# Shaping a nanobody against alpha/beta-tubulin-N-acetyltransferase 9

The target is vertebrate alpha/beta-tubulin-N-acetyltransferase 9, with this sequence: MRLNQNTLLLGKKVVLVPYTSEHVPRYHEWMKSEELQRLTASEPLTLEQEYAMQRSWREDADKCTFIVLDAEKWQAQPGTTEESCMVGDVNLFLTDLEDPTLGEIEVMIAEPSCRGKGLGTEAVLAMLSYGGDPQTDSE

The site includes a target helix running from Glu48 to Glu59, the loops on either side, and nearby strands bearing Phe93, Glu104 and Glu106.

The binder is a 117-residue nanobody, which starts as: QWQLVESGGGLVQAGGSLRLSCTASGFAIGRVTTGWYRQTAGNEREWVAFIFTRGRTDYADSVKGRFTISRDNAKNTVYLQMNSLKPEDTAVYYCAAFRDKRHGVSWGQGTPVTVSS

Folding the sequences together gives this model.
Amino acid sequence: MRLNQNTLLLGKKVVLVPYTSEHVPRYHEWMKSEELQRLTASEPLTLEQEYAMQRSWREDADKCTFIVLDAEKWQAQPGTTEESCMVGDVNLFLTDLEDPTLGEIEVMIAEPSCRGKGLGTEAVLAMLSYGGDPQTDSE
Amino acid sequence: QWQLVESGGGLVQAGGSLRLSCTASGFAIGRVTTGWYRQTAGNEREWVAFIFTRGRTDYADSVKGRFTISRDNAKNTVYLQMNSLKPEDTAVYYCAAFRDKRHGVSWGQGTPVTVSS
Repeated sequence: MRLNQNTLLLGKKVVLVPYTSEHVPRYHEWMKSEELQRLTASEPLTLEQEYAMQRSWREDADKCTFIVLDAEKWQAQPGTTEESCMVGDVNLFLTDLEDPTLGEIEVMIAEPSCRGKGLGTEAVLAMLSYGGDPQTDSE
Repeated sequence: QWQLVESGGGLVQAGGSLRLSCTASGFAIGRVTTGWYRQTAGNEREWVAFIFTRGRTDYADSVKGRFTISRDNAKNTVYLQMNSLKPEDTAVYYCAAFRDKRHGVSWGQGTPVTVSS
């Protein structure tokens, strides 16, 4: 059971949605980029391994991953897919499951045209607000 | 330095059994998802089984009911018990540790398994 399975977080410029298997193909395309691999100190994975990594994170209680969507694109047309609006991710790594304020946040804005526009800052702020009340479990 | 070392491969008759071991160093094996992949020449590595940090297991359809993955945290070792082996199980078997989305997957060097008909 994942901490964020049914959670959607709204920022002014971004929407944070839970990381699911539907996002993996687009995420995998980002991670083929040697530039992103260097900027994030990431190693390349095959598509199958990317799906396997998503399953690993789904099962892990101390990790919480949201996909960052461009809010303007997401709201622009009915029927727009999350994949077409994806710009990055934000991850919360919990040090203590009983106190989610004890953790680390990592953010990546993968789309080059979306960098430098404050989207990463808004994603971190939304995640910090979520992390401040993660044991509320009011699902 | 994350290192994984596989052992236990070899030649076995169809219908037989083998137990593979993978010993980790540089990290605690129970803190990450670990598992087994296998590879035949000219093909991509094929997933076989996972054991997740909380102990749940998952298997490829082709091995369900025949293979069992397990973990001994005190020995820092993950195992693959392979029963009712078939010639199509012939492959090099690789241990894998799923570090995280940024650092990817750590691999062992592989242990060959040959199942003769």

Numbering is sequential along each chain and follows no antibody scheme. All structures and binding effects here come from computation, not measurement. Each variant makes substitutions in the incumbent, the best binder so far.

## CDR3 and CDR2 along the helix and its flanks

The starting binder cannot be placed reliably on the target, so its CDR3 residue His103 has no contacts to describe. Is H103R likely to gain or lose affinity? It is likely to gain, and becomes the incumbent. Arg103 lies against target Tyr27, Met31, Leu45 and Met53, hydrogen-bonds to the backbone of Glu43 and forms a salt bridge with Glu50. A long, positively tipped side chain seems to suit this greasy patch with its acidic edge.

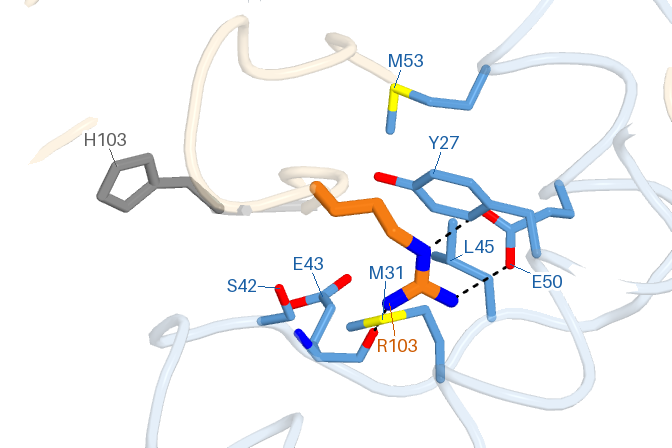
H103R, with the old binder laid onto the new pose, the old side chain gray, the new one orange, and target residues including Tyr27, Glu43 and Glu50 blue. In every panel, a dashed line is a polar contact in that particular model; the text follows the consensus of the predictions, so the two can differ.

Binder Thr53 grazes target Glu59, Asp60 and Ala61, while binder Arg99 grazes target Met53 and Trp57. Should T53V and R99V, joined by R103I at the patch just described, enhance or reduce affinity? A large reduction is expected, and the incumbent stays. No dependable binding mode remains. Losing Arg103 is a plausible cause, though the substitutions cannot be separated.

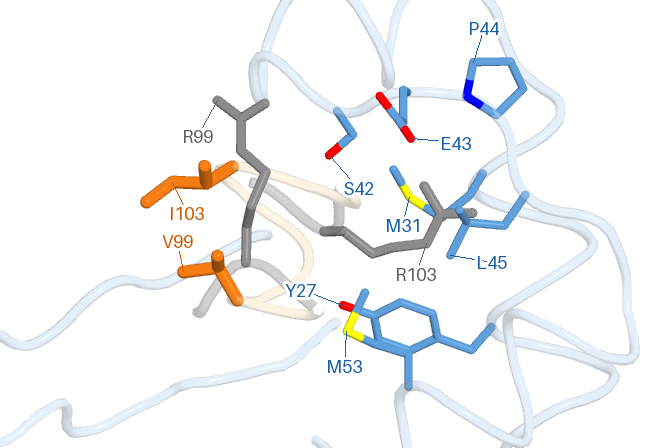
R103I and R99V laid onto the earlier pose, near target Met31, Glu43 and Met53.

In CDR2, Phe52 rests on target Arg55, Ser56 and Glu59. What would you expect F52Y to do to binding? The prediction is stronger binding, and the substitution is kept. Tyr52 lies against target Ser56 and Glu59, and binder Arg56 now meets that glutamate too. The more polar ring may settle the loop against the helix.

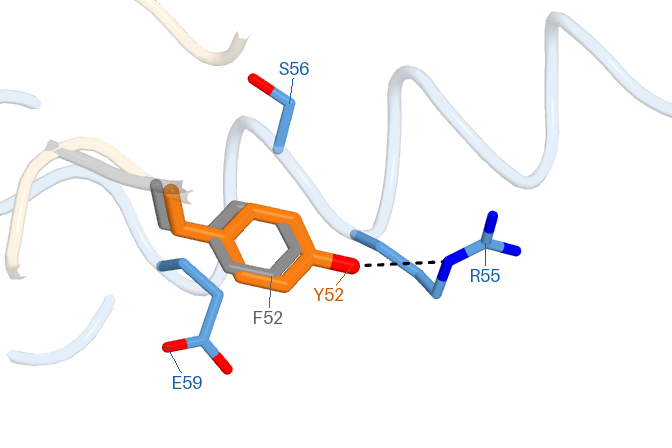
F52Y beside target Arg55, Ser56 and Glu59.

In CDR3, Asp100 brushes target Trp57, Lys63 and Phe93, and Gly104 brushes target Glu43, Leu45 and Met53. Binder Lys101 lies on target Phe93 and pairs with Glu104. Is affinity likely to rise or fall with D100T, K101R and G104S? It is predicted to hold, so the incumbent stays. Thr100 hydrogen-bonds to target Trp57 and Asp60, Arg101 adds a salt bridge to target Glu106, and Ser104 meets target Glu43. Binder Arg99 loses its salt bridge to that glutamate, perhaps offsetting the gains.

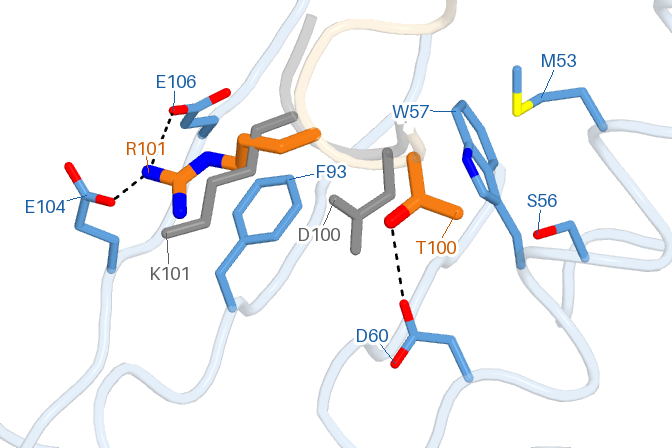
D100T and K101R with target Trp57, Asp60, Phe93, Glu104 and Glu106.

Is K101R alone, at the contact with target Phe93 and Glu104, expected to enhance or reduce affinity? Neither is expected, and it is set aside. Arginine keeps the same partners, suggesting that either positive side chain serves, while binder Arg103 slips off target Leu45.

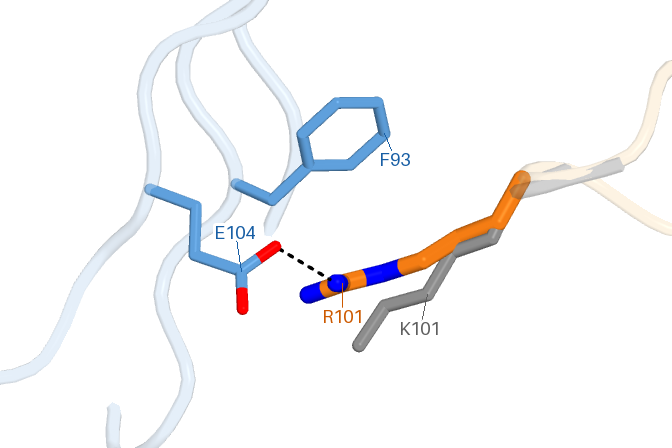
K101R beside target Phe93 and Glu104.

The incumbent's Arg103 lies among target Tyr27, Met31, Ser42, Leu45 and Trp57, bonding to Glu43 and Glu50. What, if anything, would R103M do? It is predicted to weaken binding and is dropped. Met103 only skims target Ala41 and Glu43, and binder Arg56 and Arg99 lose contacts too. A long greasy chain apparently cannot replace arginine's charge and hydrogen bonds.

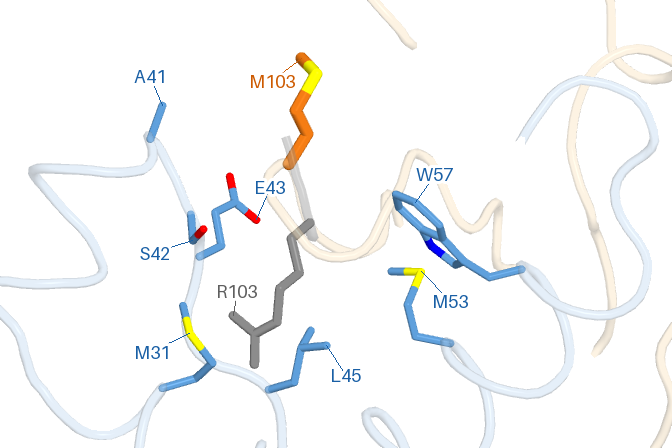
R103M among target Met31, Ala41, Glu43 and Leu45.

## CDR1 and CDR2 at the helix and the following loop

In CDR1, Thr33 sits against target Ser56 and hydrogen-bonds to it. Is T33I likely to gain or lose affinity? A heavy loss is predicted, so threonine stays. The variant has no reliable placement. Isoleucine removes the hydroxyl and adds bulk, either of which could spoil a close polar contact.

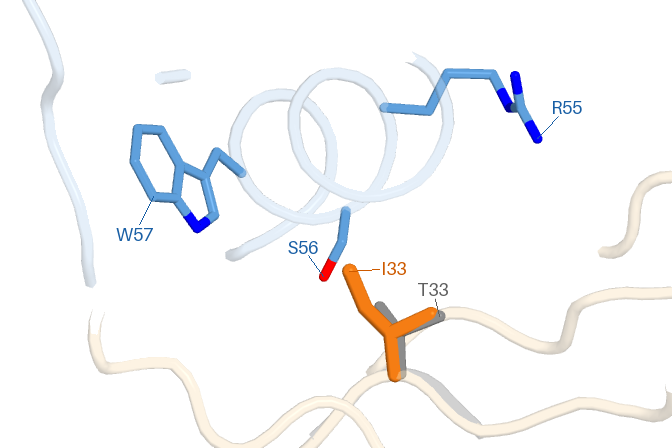
T33I laid onto the earlier pose, beside target Arg55, Ser56 and Trp57.

In CDR2, Phe50 covers target Ala52. Should F50I enhance or reduce affinity? A sharp reduction is expected, and it is discarded. No trustworthy pose emerges. Alanine protrudes so little that a broad ring may be needed to fill the space above it.

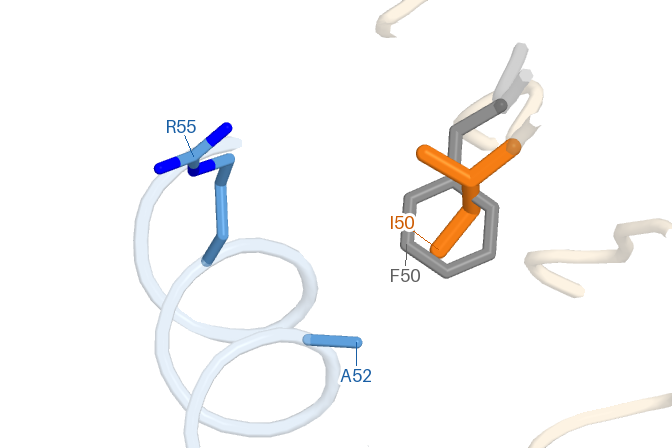
F50I near target Ala52 and Arg55.

Binder Thr53 still only grazes target Glu59, Asp60 and Ala61. What would you expect of T53K? Computed binding weakens, and the incumbent stands. Yet Lys53 forms salt bridges with target Asp60 and Asp62, so the contacts do not explain the result.

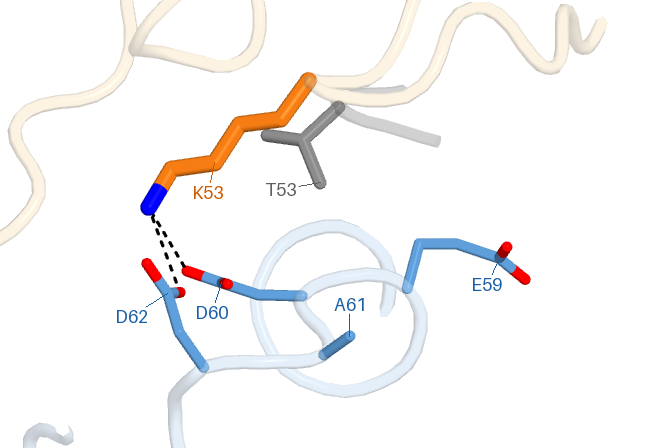
T53K with target Glu59, Asp60, Ala61 and Asp62.

## The loops around target Ser56

Take the lightly engaged binder residues Thr53 and Gly104, along with Lys101 on target Phe93 and Glu104. Is a variant with T53S, K101R and G104S likely to gain or lose affinity? A gain is likely, and all three are carried forward. Ser53 and Arg101 keep their predecessors' contacts, while Ser104 meets target Glu43, which loses its salt bridge to binder Arg99. Binder Phe98 now reaches target Ser56, and binder Asp100 hydrogen-bonds to target Ser56 and Trp57. CDR3 may be better seated, but no single substitution can take the credit.

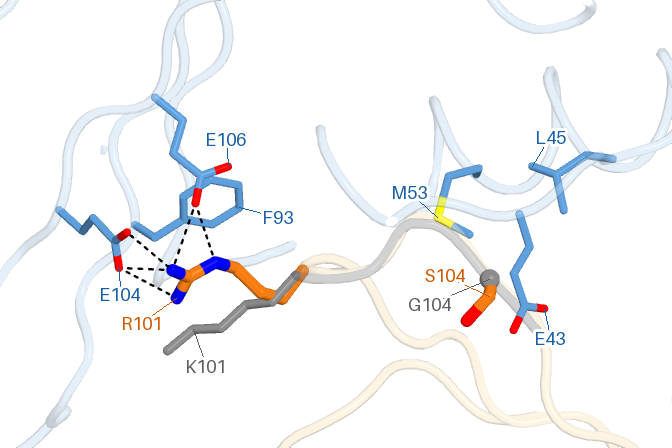
K101R and G104S with target Glu43, Leu45, Phe93 and Glu104.

Binder Thr33, Phe98 and Asp100 now converge on target Ser56, with the ring also covering target Ala52 and Met53. Are T33I, F98L and D100S together expected to enhance or reduce affinity? They are expected to reduce it greatly, and none is kept. The pose becomes uncertain, as it does with T33I alone, so we learn little about the other two.

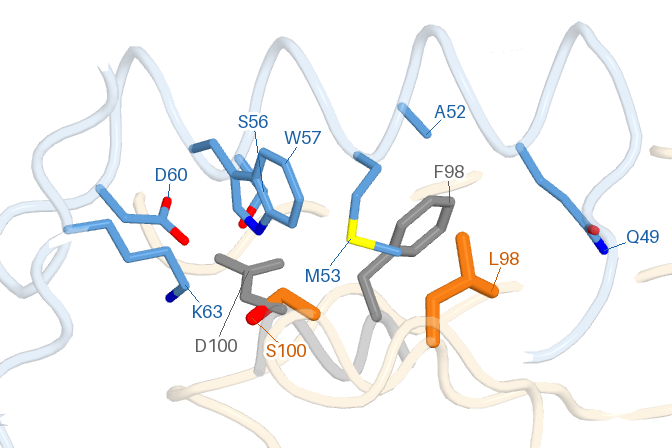
D100S and F98L near target Ala52, Met53, Ser56 and Trp57.

What would F98I alone do at that contact with target Ala52, Met53 and Ser56? It is predicted to weaken binding, so Phe98 remains. Ile98 loses target Ala52, and binder Asp100 loses its backbone hydrogen bond to target Trp57, although binder Arg103 gains target Met53. The ring probably spans the helix better than a short, branched chain.

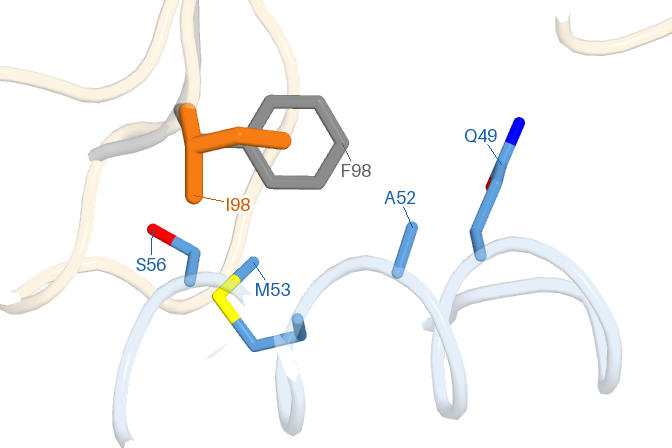
F98I beside target Gln49, Ala52, Met53 and Ser56.

Binder Thr33 bonds to target Ser56, Arg101 to target Glu104, and Arg103 to target Glu43 and Glu50. Is affinity likely to rise or fall with T33Q, R101I and R103Y? It is predicted to fall steeply, leaving the incumbent in place. The variant finds no convincing position. Removing positive charges that face glutamates could be responsible, as could disturbing Thr33.

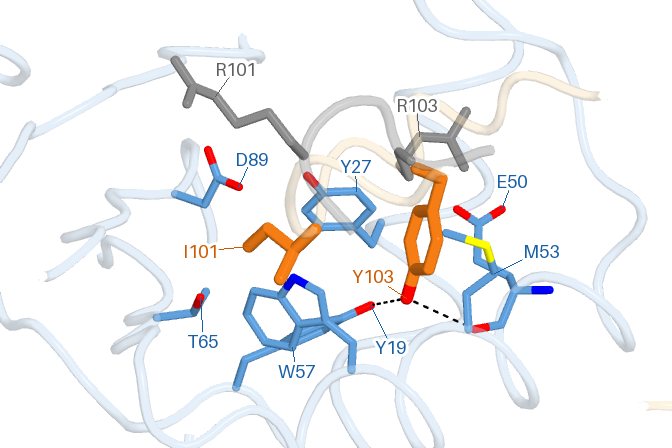
R103Y and R101I with target Tyr27, Glu50, Met53 and Trp57.

In CDR1, Gly30 makes no lasting contact with the target. Should G30S enhance or reduce affinity? It is expected to enhance it, and joins the incumbent. Ser30 makes no lasting contact either, though binder Asp100 now rests against target Asp60. The contacts offer no clear explanation, but replacing glycine may restrain the loop.

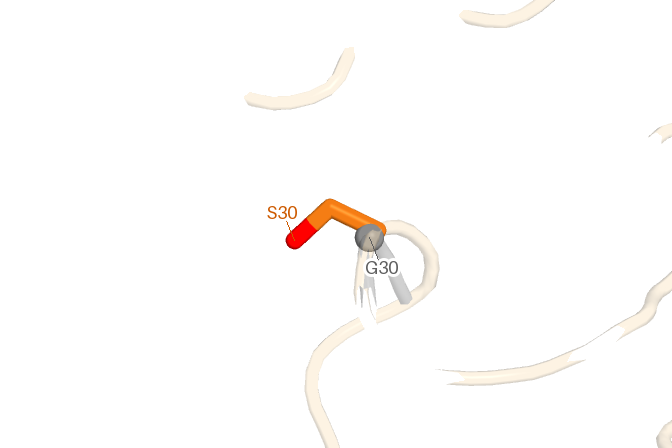
G30S, with no target residue close enough to be drawn.

With Ser30 in place, binder Thr33 still hydrogen-bonds to target Ser56. What would T33I do in this setting? Predicted binding is far weaker, and threonine is retained. Again the binder cannot be placed with confidence, which supports a need for a small polar side chain here.

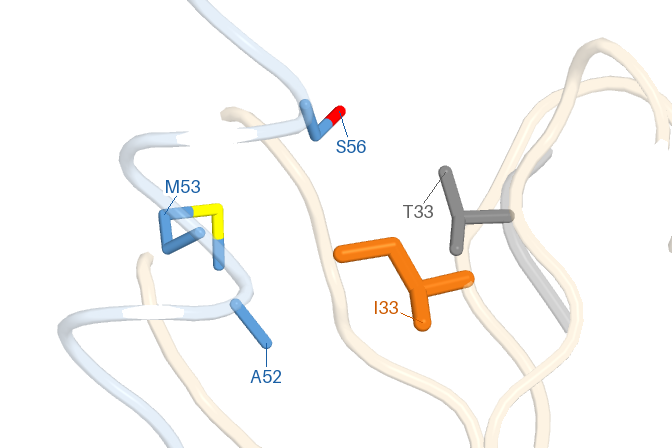
T33I near target Ala52, Met53 and Ser56.

## The edges of the interface

In CDR2, Arg56 forms a salt bridge with target Glu59 but lies near the positive target residues Arg2 and Arg58. Is R56S likely to gain or lose affinity? Likely neither, so the incumbent stays. Ser56 of the binder only skims target Glu59, whose backbone gains a hydrogen bond from binder Arg54. Lost attraction and relieved repulsion may roughly cancel.

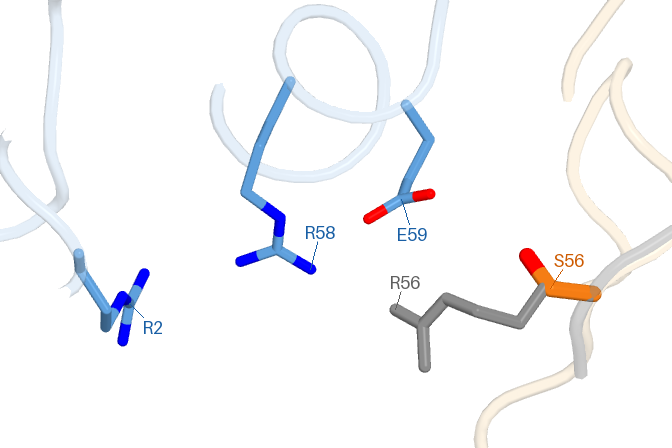
R56S with target Arg2, Arg58 and Glu59.

Binder Arg56 thus remains among mixed charges, while in CDR3 Arg102 brushes target Ala41, Ser42 and Glu43, and Val105 brushes target Leu45 and Met53. Should R56Y, R102T and V105I enhance or reduce affinity? Enhancement is expected, and all three are kept. Tyr56 and Thr102 make only glancing contact, but Ile105 packs against target Leu45 and Gln49, and binder framework residue Tyr37 also reaches that glutamine. Fuller packing is a plausible reason, though no variant isolates it.

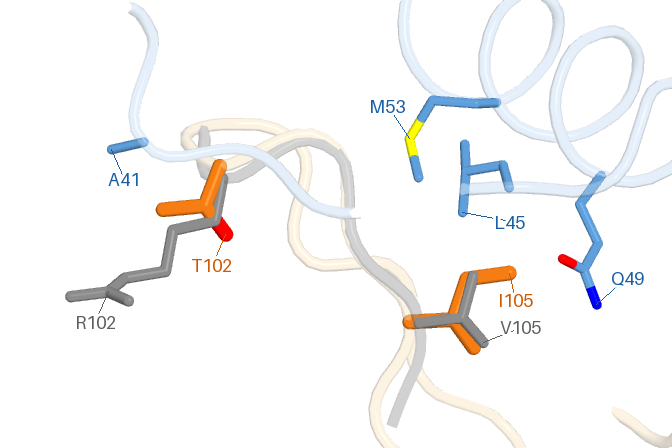
V105I and R102T with target Ala41, Leu45, Gln49 and Met53.

## The whole interface

The best design carries G30S, F52Y, T53S, R56Y, K101R, R102T, H103R, G104S and V105I. It has a confidently modelled interface and is predicted to bind far better than the start.

Its sequence is: QWQLVESGGGLVQAGGSLRLSCTASGFAISRVTTGWYRQTAGNEREWVAFIYSRGYTDYADSVKGRFTISRDNAKNTVYLQMNSLKPEDTAVYYCAAFRDRTRSISWGQGTPVTVSS

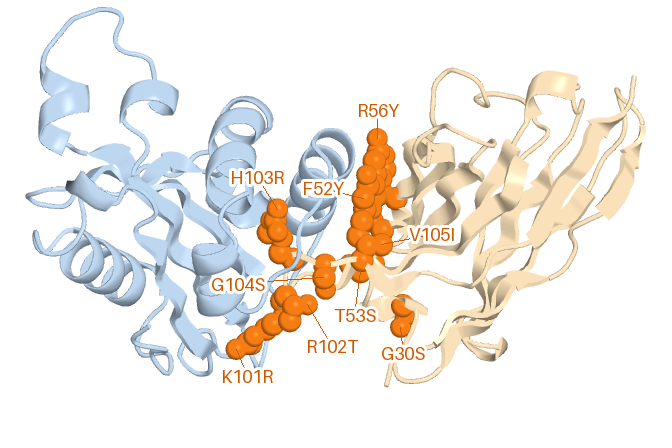
The final complex, with the target pale blue, the binder pale orange, and side chains that differ from the start as orange spheres.

What does this target want from a binder? On its helix, the predictions favor aromatic rings at binder positions 50, 52 and 98, with the small, hydroxyl-bearing Thr33 against target Ser56. Binder Asp100 adds hydrogen bonds there, and framework Tyr37 and Trp47 cover target Glu48.

Beside the helix, they favor arginine at binder position 103, combining packing with bonds to target Glu43 and Glu50. Lysine and arginine serve about equally at 101, facing target Glu104. Serine is favored at 30, while binder Ser53, Ser104 and Ile105 have support only in combinations.

The predictions argue against isoleucine at 33, 50 or 98, removing the charge at 103, and lysine at 53, where even new salt bridges come with weaker modelled binding.